Engineer: A methionine sits beside a pair of phenylalanines on one helix of this site. The target is a DUF6082 family protein from Streptomyces, possibly just one domain of it, and the binder is an antibody Fv.

The target sequence is: MQLLKANQLICTLSLRDRLGFVRDGDLPFFASMVMSSDVCRRYWNRFGDLRAQEAEGNERAEHFTRVLDQAARSHPQAQTTAA

The starting heavy (HC) and light (LC) chains are: VH: EVQLVESGGGLVQPGGSLRLSCAASGFTSDVYFYHWVRQAPGKGLEWVASILTNIGYTSYADSVKGRFTISADTSKNTAYLQMNSLRAEDTAVYYCARLVWSLLSLVLLTEIKEYWGQGTLVTVSS VL: DIQMTQSPSSLSASVGDRVTITCRASQSIGNDLAWYQQKPGKAPKLLIYSASILQSGVPSRFSGSRSGTDFTLTISSLQPEDFATYYCQQWRFSTPPYTFGQGTKVEIK

Predicted starting complex, target first:
Amino acid sequence: MQLLKANQLICTLSLRDRLGFVRDGDLPFFASMVMSSDVCRRYWNRFGDLRAQEAEGNERAEHFTRVLDQAARSHPQAQTTAA
Amino acid sequence: EVQLVESGGGLVQPGGSLRLSCAASGFTSDVYFYHWVRQAPGKGLEWVASILTNIGYTSYADSVKGRFTISADTSKNTAYLQMNSLRAEDTAVYYCARLVWSLLSLVLLTEIKEYWGQGTLVTVSS
Amino acid sequence: DIQMTQSPSSLSASVGDRVTITCRASQSIGNDLAWYQQKPGKAPKLLIYSASILQSGVPSRFSGSRSGTDFTLTISSLQPEDFATYYCQQWRFSTPPYTFGQGTKVEIK
């Protein structure tokens, strides 16, 4: 059930990216926000390779999945504050 | 009911330090963006620092870089501003503001909720 | 850094007047601009975000618009409670500092 919500969120971001509502420099920022969710990271661990395979041959879709994959791999740990 | 309460302001000598707190109550969501905004007597608003707690993203105005540090404790719903090496020009009312979204509303850029405290006065004077 | 140039710095107006306030960003910020109202001794209040979206609870006489890097706040019919100082702020997440304009004080004529 929670993985379905993660899929909906990622598809929503994908749609906004394809429609040009996400400026090129901003996609990594929104990807990082999405991947701050444990559920979205679990979704990506399970389905990220399949989404990358489905994106083959489409430059924009390949860029999208690459940015999300990088965000999932580089997720910040629990707050390591400057304090 | 959502409330933001700033505390920690007061009188301090130049070169001194203060730690401001911004405690939030009554609301939970997915995404929290805290920012500190200050206003010197008779002057306009000046953005000071921000933290996006989900990813630890911090940013600072040039006038405070290296002297101020913003942080947050999400378990306490509290943001902090550590102010070191204070100068007379740092004298101001310091407001805390908190922007909140669900993850979906952030992705859609809709339904922003913004809350402000009433401010805490910092006076830097000999 | 993105500079926000706000004009005018002050204006005098009567109840019922249409008031317009402008901000210009020194570079493109898309629609990532907010408008605030501040009354003496009070915290700022968000009126409009994303250039044109009215915050919940804000009267419909307030509106915002964008043309390129020029942004406009309009009060269609000024009310007694609208005498305040107004600020714009750029809010593009990827491009701090999140700079305020210098403010526009709206005074009773």

Numbering is sequential along each chain, and residues without an HC or LC label are the target's. How does the starting design meet that methionine?

Analyst: No binding has been measured, so every structure and outcome here is a computed prediction. Met33 is surrounded by HC Val31, HC Leu52, HC Asn54, HC Ile55 and HC Leu106. The heavy chain's CDR-H3 loop also covers Leu9, Thr12 and Leu13 on another helix. LC Phe93 lies against Phe29 and Phe30, while LC Arg92 and LC Ser94 engage Asp26, near Arg23.

Engineer: Where does HC Gly56Leu/Leu108Glu land relative to the start?

Analyst: Below it in predicted binding, so the start stays. HC Gly56 only grazes Gln79, and HC Leu108 rests against Thr12. The variant cannot be placed reliably. Trading a nonpolar contact for a charge may hurt, but so may losing glycine's flexibility in CDR-H2.

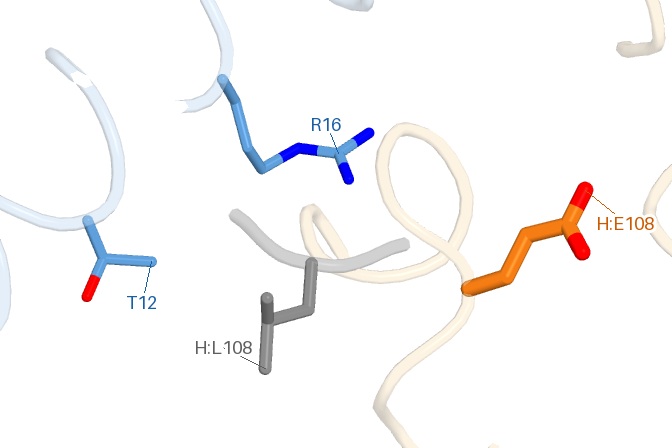
HC Leu108Glu is overlaid on the earlier pose near Thr12 and Arg16, with the old side chain gray, the new one orange and target residues blue. In every panel, a dashed line is a polar contact in that particular model; the description keeps to bonds found in a majority of the models.

Engineer: Assess whether HC Leu52Ile/Leu103Tyr/Leu104Arg with LC Arg92Lys damages binding.

Analyst: It does; predicted binding suffers badly. The three leucines cover Phe29, Met33, Leu9 and Thr12 between them, and LC Arg92 forms a salt bridge with Asp26. No dependable pose emerges. An arginine facing Leu9 is a plausible culprit, though four simultaneous changes obscure the cause.

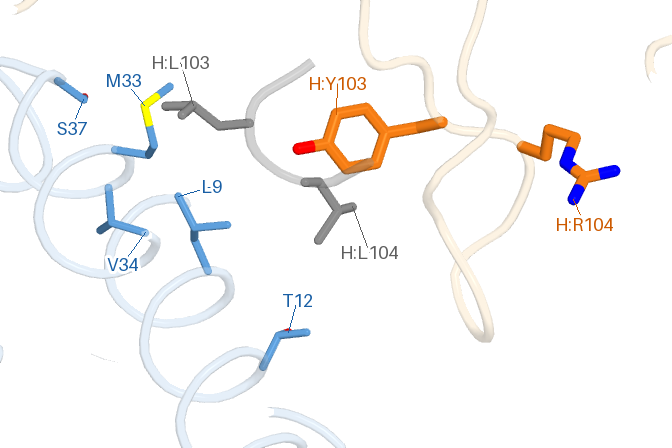
HC Leu103Tyr/Leu104Arg is overlaid on the earlier pose near Leu9, Thr12 and Met33.

Engineer: Could HC Leu104His with LC Ser28Thr give a tighter hold?

Analyst: No, the predicted hold is much looser, and the binding mode becomes uncertain. LC Ser28 merely brushes Arg23, so suspicion falls on losing HC Leu104, whose greasy side chain probably suits Leu9 and Thr12 better than a polar ring does.

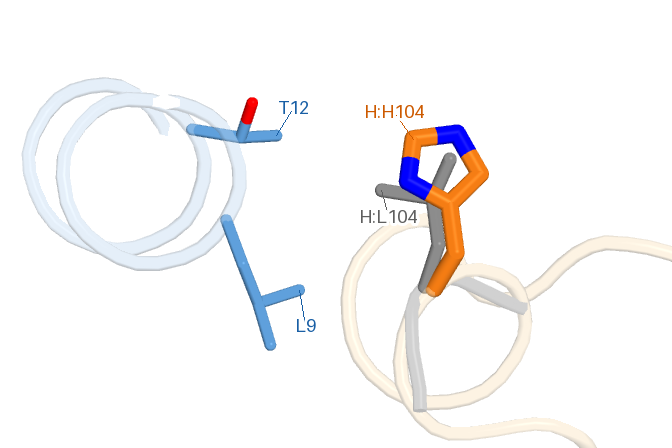
HC Leu104His is shown with Leu9 and Thr12.

Engineer: Is HC Gly56Asn/Tyr57Lys/Val107Leu with LC Phe93Leu a gain or a loss?

Analyst: Seemingly a gain in predicted binding, and all four carry forward in the best design so far. HC Leu107 keeps the valine's contacts with Leu9, Thr12 and Leu13 and its backbone hydrogen bond to Arg16, while reaching Phe30 and Val34 too. HC Asn56 and HC Lys57 make little or no contact, and LC Leu93 keeps Phe29 but drops Phe30. Spanning both helices is an attractive explanation, although no substitution is isolated.

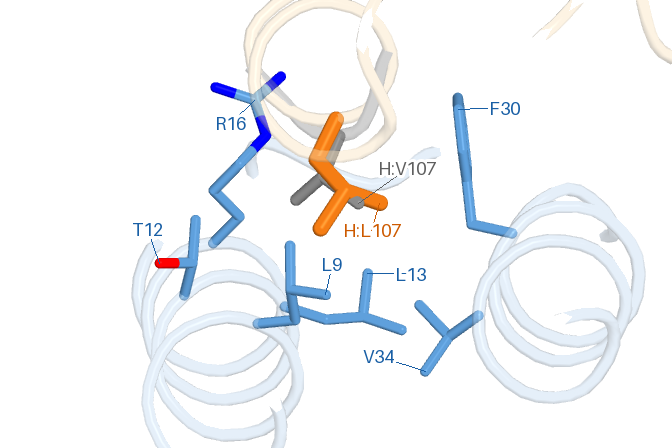
HC Val107Leu is shown among Leu9, Leu13, Arg16, Phe30 and Val34.

Engineer: Rate HC Leu107Tyr with LC Leu93Met as positive, negative or null for affinity.

Analyst: Strongly negative, by prediction, and the variant finds no convincing placement. HC Leu107 occupies a nonpolar space between the helices, where tyrosine's ring and hydroxyl may not fit. The change at LC Leu93, against Phe29, could also contribute.

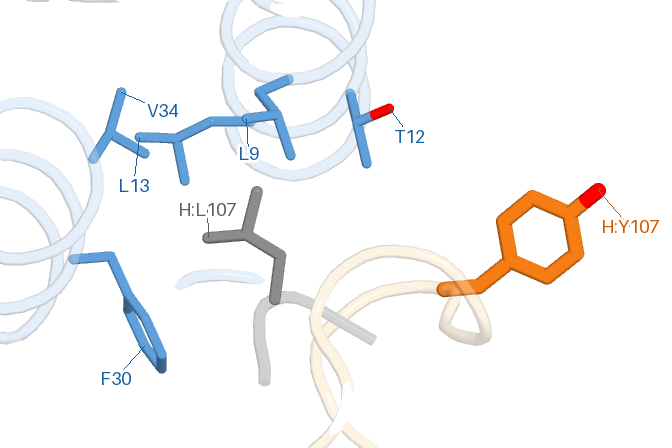
HC Leu107Tyr is overlaid on the earlier pose among Leu9, Leu13, Phe30 and Val34.

Engineer: Where does HC Leu103Asp with LC Asp32Ser land against the best design so far?

Analyst: Far below it in the predictions, with no trustworthy pose. By now HC Leu103 touches Leu9 and Met33, and LC Asp32 pairs with Arg23. The variant puts a charge at a greasy patch and removes one from a salt bridge; either could be costly.

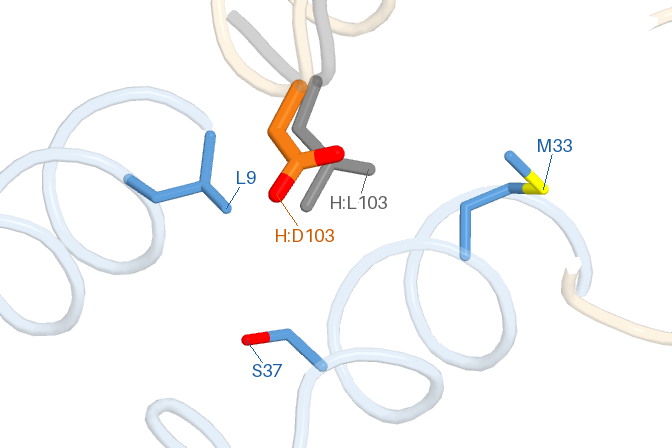
HC Leu103Asp is shown with Leu9, Met33 and Ser37.

Engineer: Does LC Ser94Lys damage binding?

Analyst: It does; predicted binding suffers. The serine hydrogen-bonds to Asp26 and touches Phe29. Lysine forms a salt bridge with Asp26 and contacts Gly25, but leaves Phe29. An exposed salt bridge often gains little because water competes for both charges, so the compact serine may simply fit better.

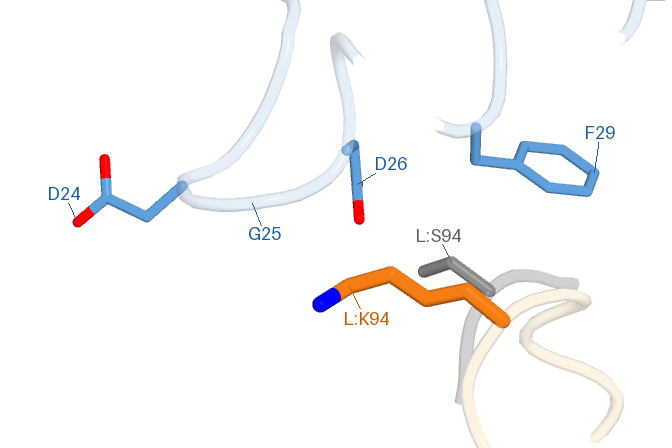
LC Ser94Lys is shown with Gly25, Asp26 and Phe29.

Engineer: Could HC Leu52Trp tighten the hold?

Analyst: Yes, the predicted hold is tighter, and this becomes the best design so far. This CDR-H2 residue meets Phe29 and Met33 both before and after. The broad indole ring probably covers them more fully, and aromatic faces pair well with methionine sulfur.

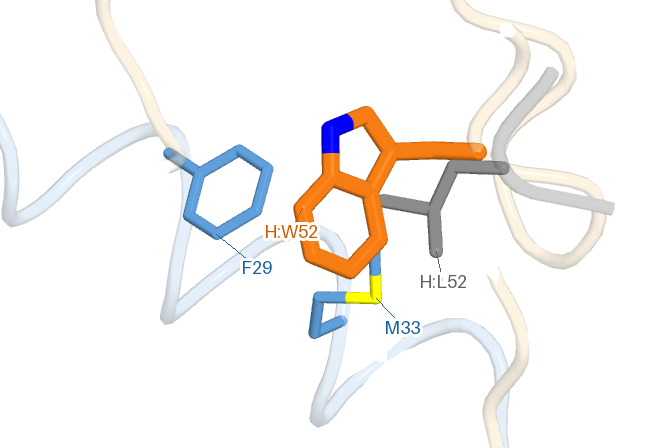
HC Leu52Trp is shown with Phe29 and Met33.

Engineer: Is HC Leu106Phe a gain or a loss?

Analyst: A predicted gain, and it is kept. Where leucine meets only Met33, phenylalanine also reaches Phe29 and Phe30, and HC Leu103 picks up Val34. The ring appears to complete an aromatic cluster beside the methionine.

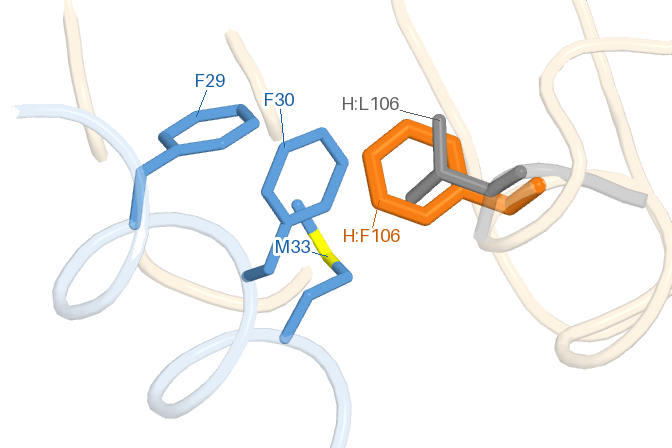
HC Leu106Phe is shown with Phe29, Phe30 and Met33.

Engineer: Rate HC Asn54Leu/Phe106Met/Leu108Tyr with LC Arg92Trp for affinity.

Analyst: Most likely very negative in the prediction, and the pose shifts. HC Met106 retains Met33 but loses both phenylalanines. HC Leu54 gives up Met33 and the asparagine's hydrogen bond to Ser36, while HC Ile55 leaves Ser32 and Met33. HC Tyr108 settles against Thr12 and Arg16, and LC Trp92 hydrogen-bonds to Asp26, but these apparently cannot offset the losses around the methionine.

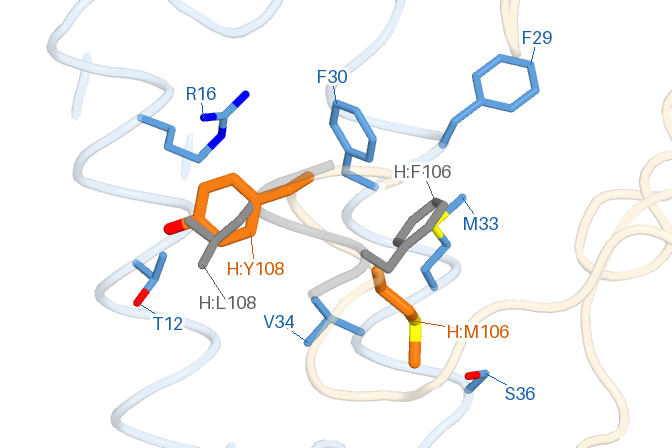
HC Phe106Met/Leu108Tyr is shown with Thr12, Arg16, Phe29, Phe30 and Met33.

Engineer: Where does HC Leu107Phe land?

Analyst: Far below the best design so far in predicted binding. Phenylalanine keeps Leu9, Leu13, Phe30, Val34 and the backbone bond to Arg16, so the contacts don't explain it. Taken with the tyrosine variant, it suggests this space accommodates a branched aliphatic chain better than a rigid ring.

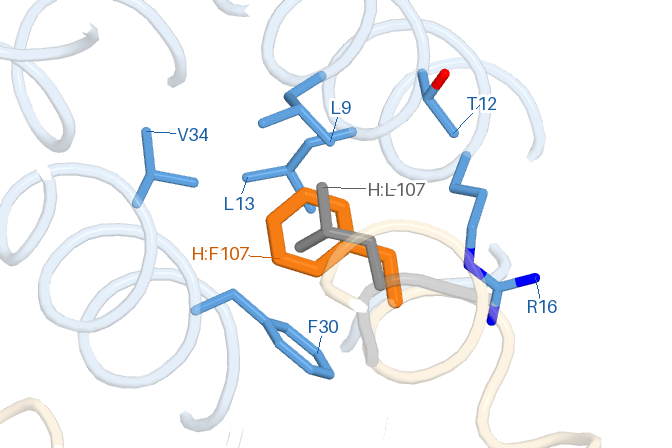
HC Leu107Phe is shown among Leu9, Leu13, Arg16, Phe30 and Val34.

Engineer: Assess whether HC Asn54Tyr/Phe106Tyr with LC Arg92Ser damages binding.

Analyst: It does, severely, according to the prediction, and the complex is left unresolved. The variant removes the side chain that bonds to Ser36, adds a hydroxyl to the ring beside Phe29, Phe30 and Met33, and shortens the residue lying along Arg23. Any of these could be responsible.

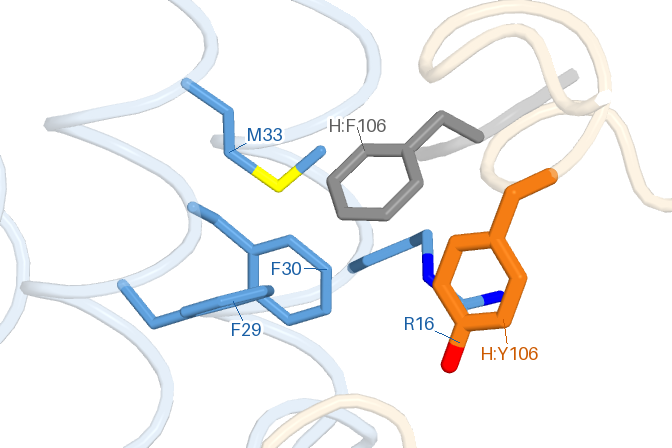
HC Phe106Tyr is shown with Arg16, Phe29, Phe30 and Met33.

Engineer: Could LC Gly30Tyr/Pro96Met give a tighter hold?

Analyst: Yes, a tighter predicted hold, and both carry forward. Neither original residue touches the target consistently. LC Tyr30, in CDR-L1, now lies against Arg23, and aromatic rings make good partners for arginine's flat, charged end. That may outweigh HC Leu107 losing Leu13, though LC Met96 could help indirectly despite making no lasting contact.

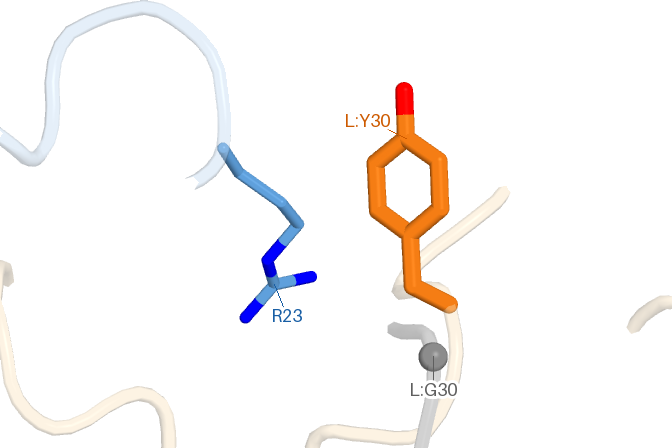
LC Gly30Tyr is shown with Arg23.

Engineer: Is HC Ser29Gly/Ser105Asp/Glu111Gly a gain or a loss?

Analyst: Seemingly a gain in modelled binding, so all three join the best design so far. None has a persistent target contact before or after. However, HC Leu107 regains Leu13 and HC Leu109 reaches Arg16, hinting that CDR-H3 settles differently. Which substitution matters is unclear.

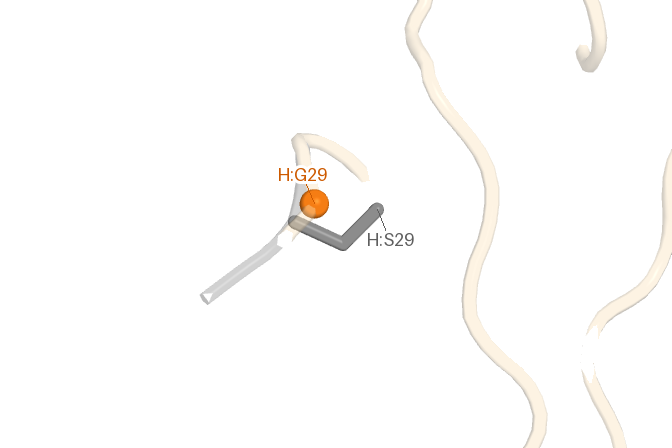
HC Ser29Gly is shown with no target residue close enough to draw.

Engineer: Rate HC Leu104Ser/Leu108Tyr/Leu109Ala with LC Asp32Arg.

Analyst: Negative for predicted affinity. HC Ser104 loses Thr12 and scarcely reaches Leu9, HC Ala109 loses Arg16 and Phe30, and HC Tyr108 just retains Thr12. Reversing the charge of LC Asp32 removes its salt bridge with Arg23, and LC Arg92 also lets go of Arg23 and Asp26. Both the nonpolar and the charged contacts thin out, so the blame may be shared.

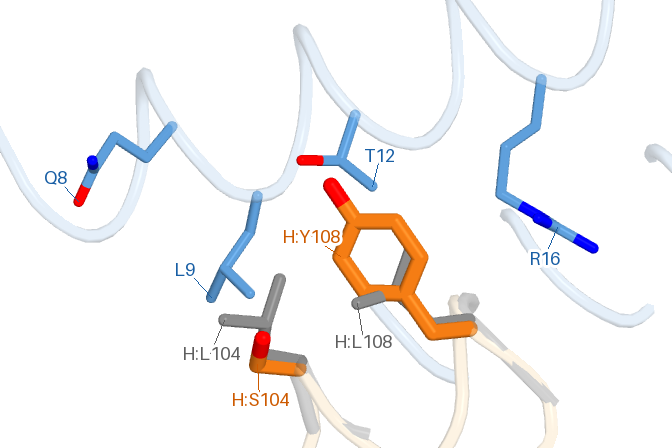
HC Leu104Ser/Leu108Tyr is shown with Gln8, Leu9, Thr12 and Arg16.

Engineer: Where does HC Lys57Phe/Phe106Glu land?

Analyst: Far below the best design so far in predicted binding. HC Phe57 makes firmer contact with Phe29 than the lysine does, but HC Glu106 abandons Phe29, Phe30 and Met33. Neighbors rearrange, with HC Leu107 losing Phe30 and Val34. A carboxylate is probably a poor replacement for a ring at the center of this oily surface.

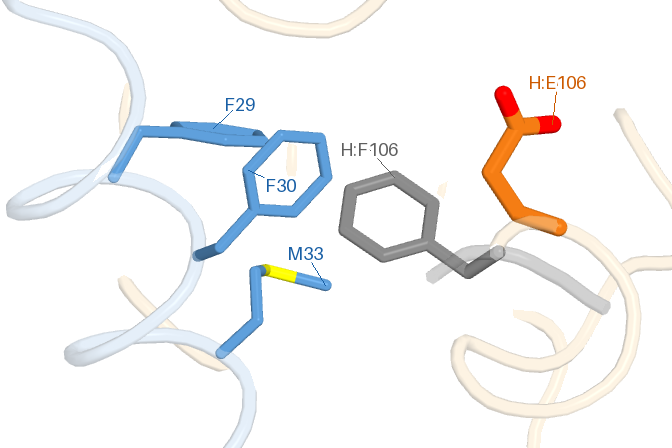
HC Phe106Glu is shown with Phe29, Phe30 and Met33.

Engineer: Does LC Arg92Tyr damage binding?

Analyst: It doesn't; predicted binding is about stable, and the arginine stays. Tyrosine still lies along Arg23, without the like-charge repulsion, and swaps the salt bridge with Asp26 for a hydrogen bond. LC Ser94 loses its own bond to Asp26, while HC Lys57 gains Phe29 and HC Leu109 loses Arg16. These exchanges seem to cancel.

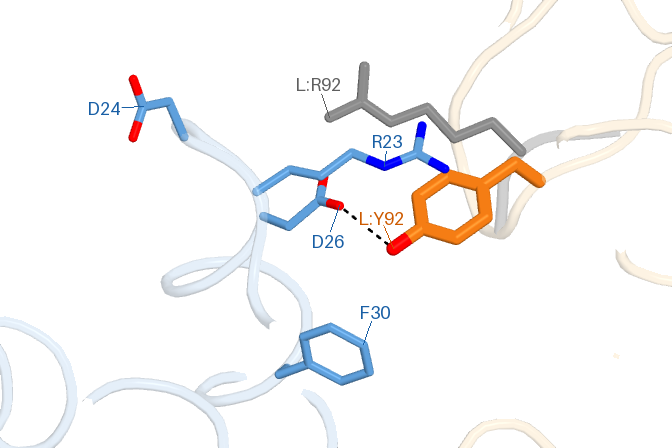
LC Arg92Tyr is shown with Arg23, Asp24, Asp26 and Phe30.

Engineer: Which design comes out best overall?

Analyst: The one from round fourteen, carrying HC Ser29Gly/Leu52Trp/Gly56Asn/Tyr57Lys/Ser105Asp/Leu106Phe/Val107Leu/Glu111Gly and LC Gly30Tyr/Phe93Leu/Pro96Met. It is predicted to bind far better than the start, with a confidently modelled interface.

Its sequences are: VH: EVQLVESGGGLVQPGGSLRLSCAASGFTGDVYFYHWVRQAPGKGLEWVASIWTNINKTSYADSVKGRFTISADTSKNTAYLQMNSLRAEDTAVYYCARLVWSLLDFLLLTGIKEYWGQGTLVTVSS VL: DIQMTQSPSSLSASVGDRVTITCRASQSIYNDLAWYQQKPGKAPKLLIYSASILQSGVPSRFSGSRSGTDFTLTISSLQPEDFATYYCQQWRLSTMPYTFGQGTKVEIK

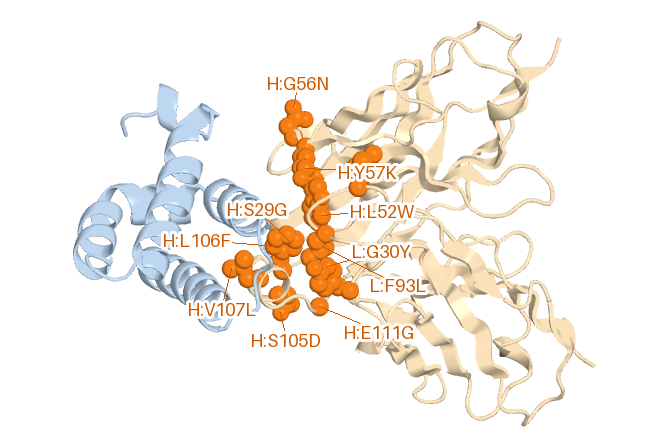
The whole final complex is shown with the target pale blue, the binder pale orange and the side chains that differ from the start as orange spheres.

Engineer: What does this target want from a binder?

Analyst: The predictions favor broad nonpolar cover of Phe29, Phe30 and Met33, with HC Trp52 and HC Phe106 each helping as a single substitution. Between the helices they favor HC Leu107, touching Leu9, Leu13, Phe30 and Val34 while its backbone bonds to Arg16. HC Leu103, HC Leu104, HC Leu108 and HC Leu109 extend that greasy surface, and HC Asn54 bonds to Ser36, though the evidence for these comes only from combined changes.

At the charged edge, the favored arrangement has LC Tyr30 and LC Asp32 meeting Arg23, and a small LC Ser94 beside Asp26. LC position 92 accepts arginine or tyrosine, so its positive charge appears optional.

The predictions argue against rings at HC position 107, lysine at LC position 94 and, less directly, polar or charged side chains at HC positions 103, 104 and 106. A new salt bridge or a bigger side chain appears to be no guarantee of a better fit.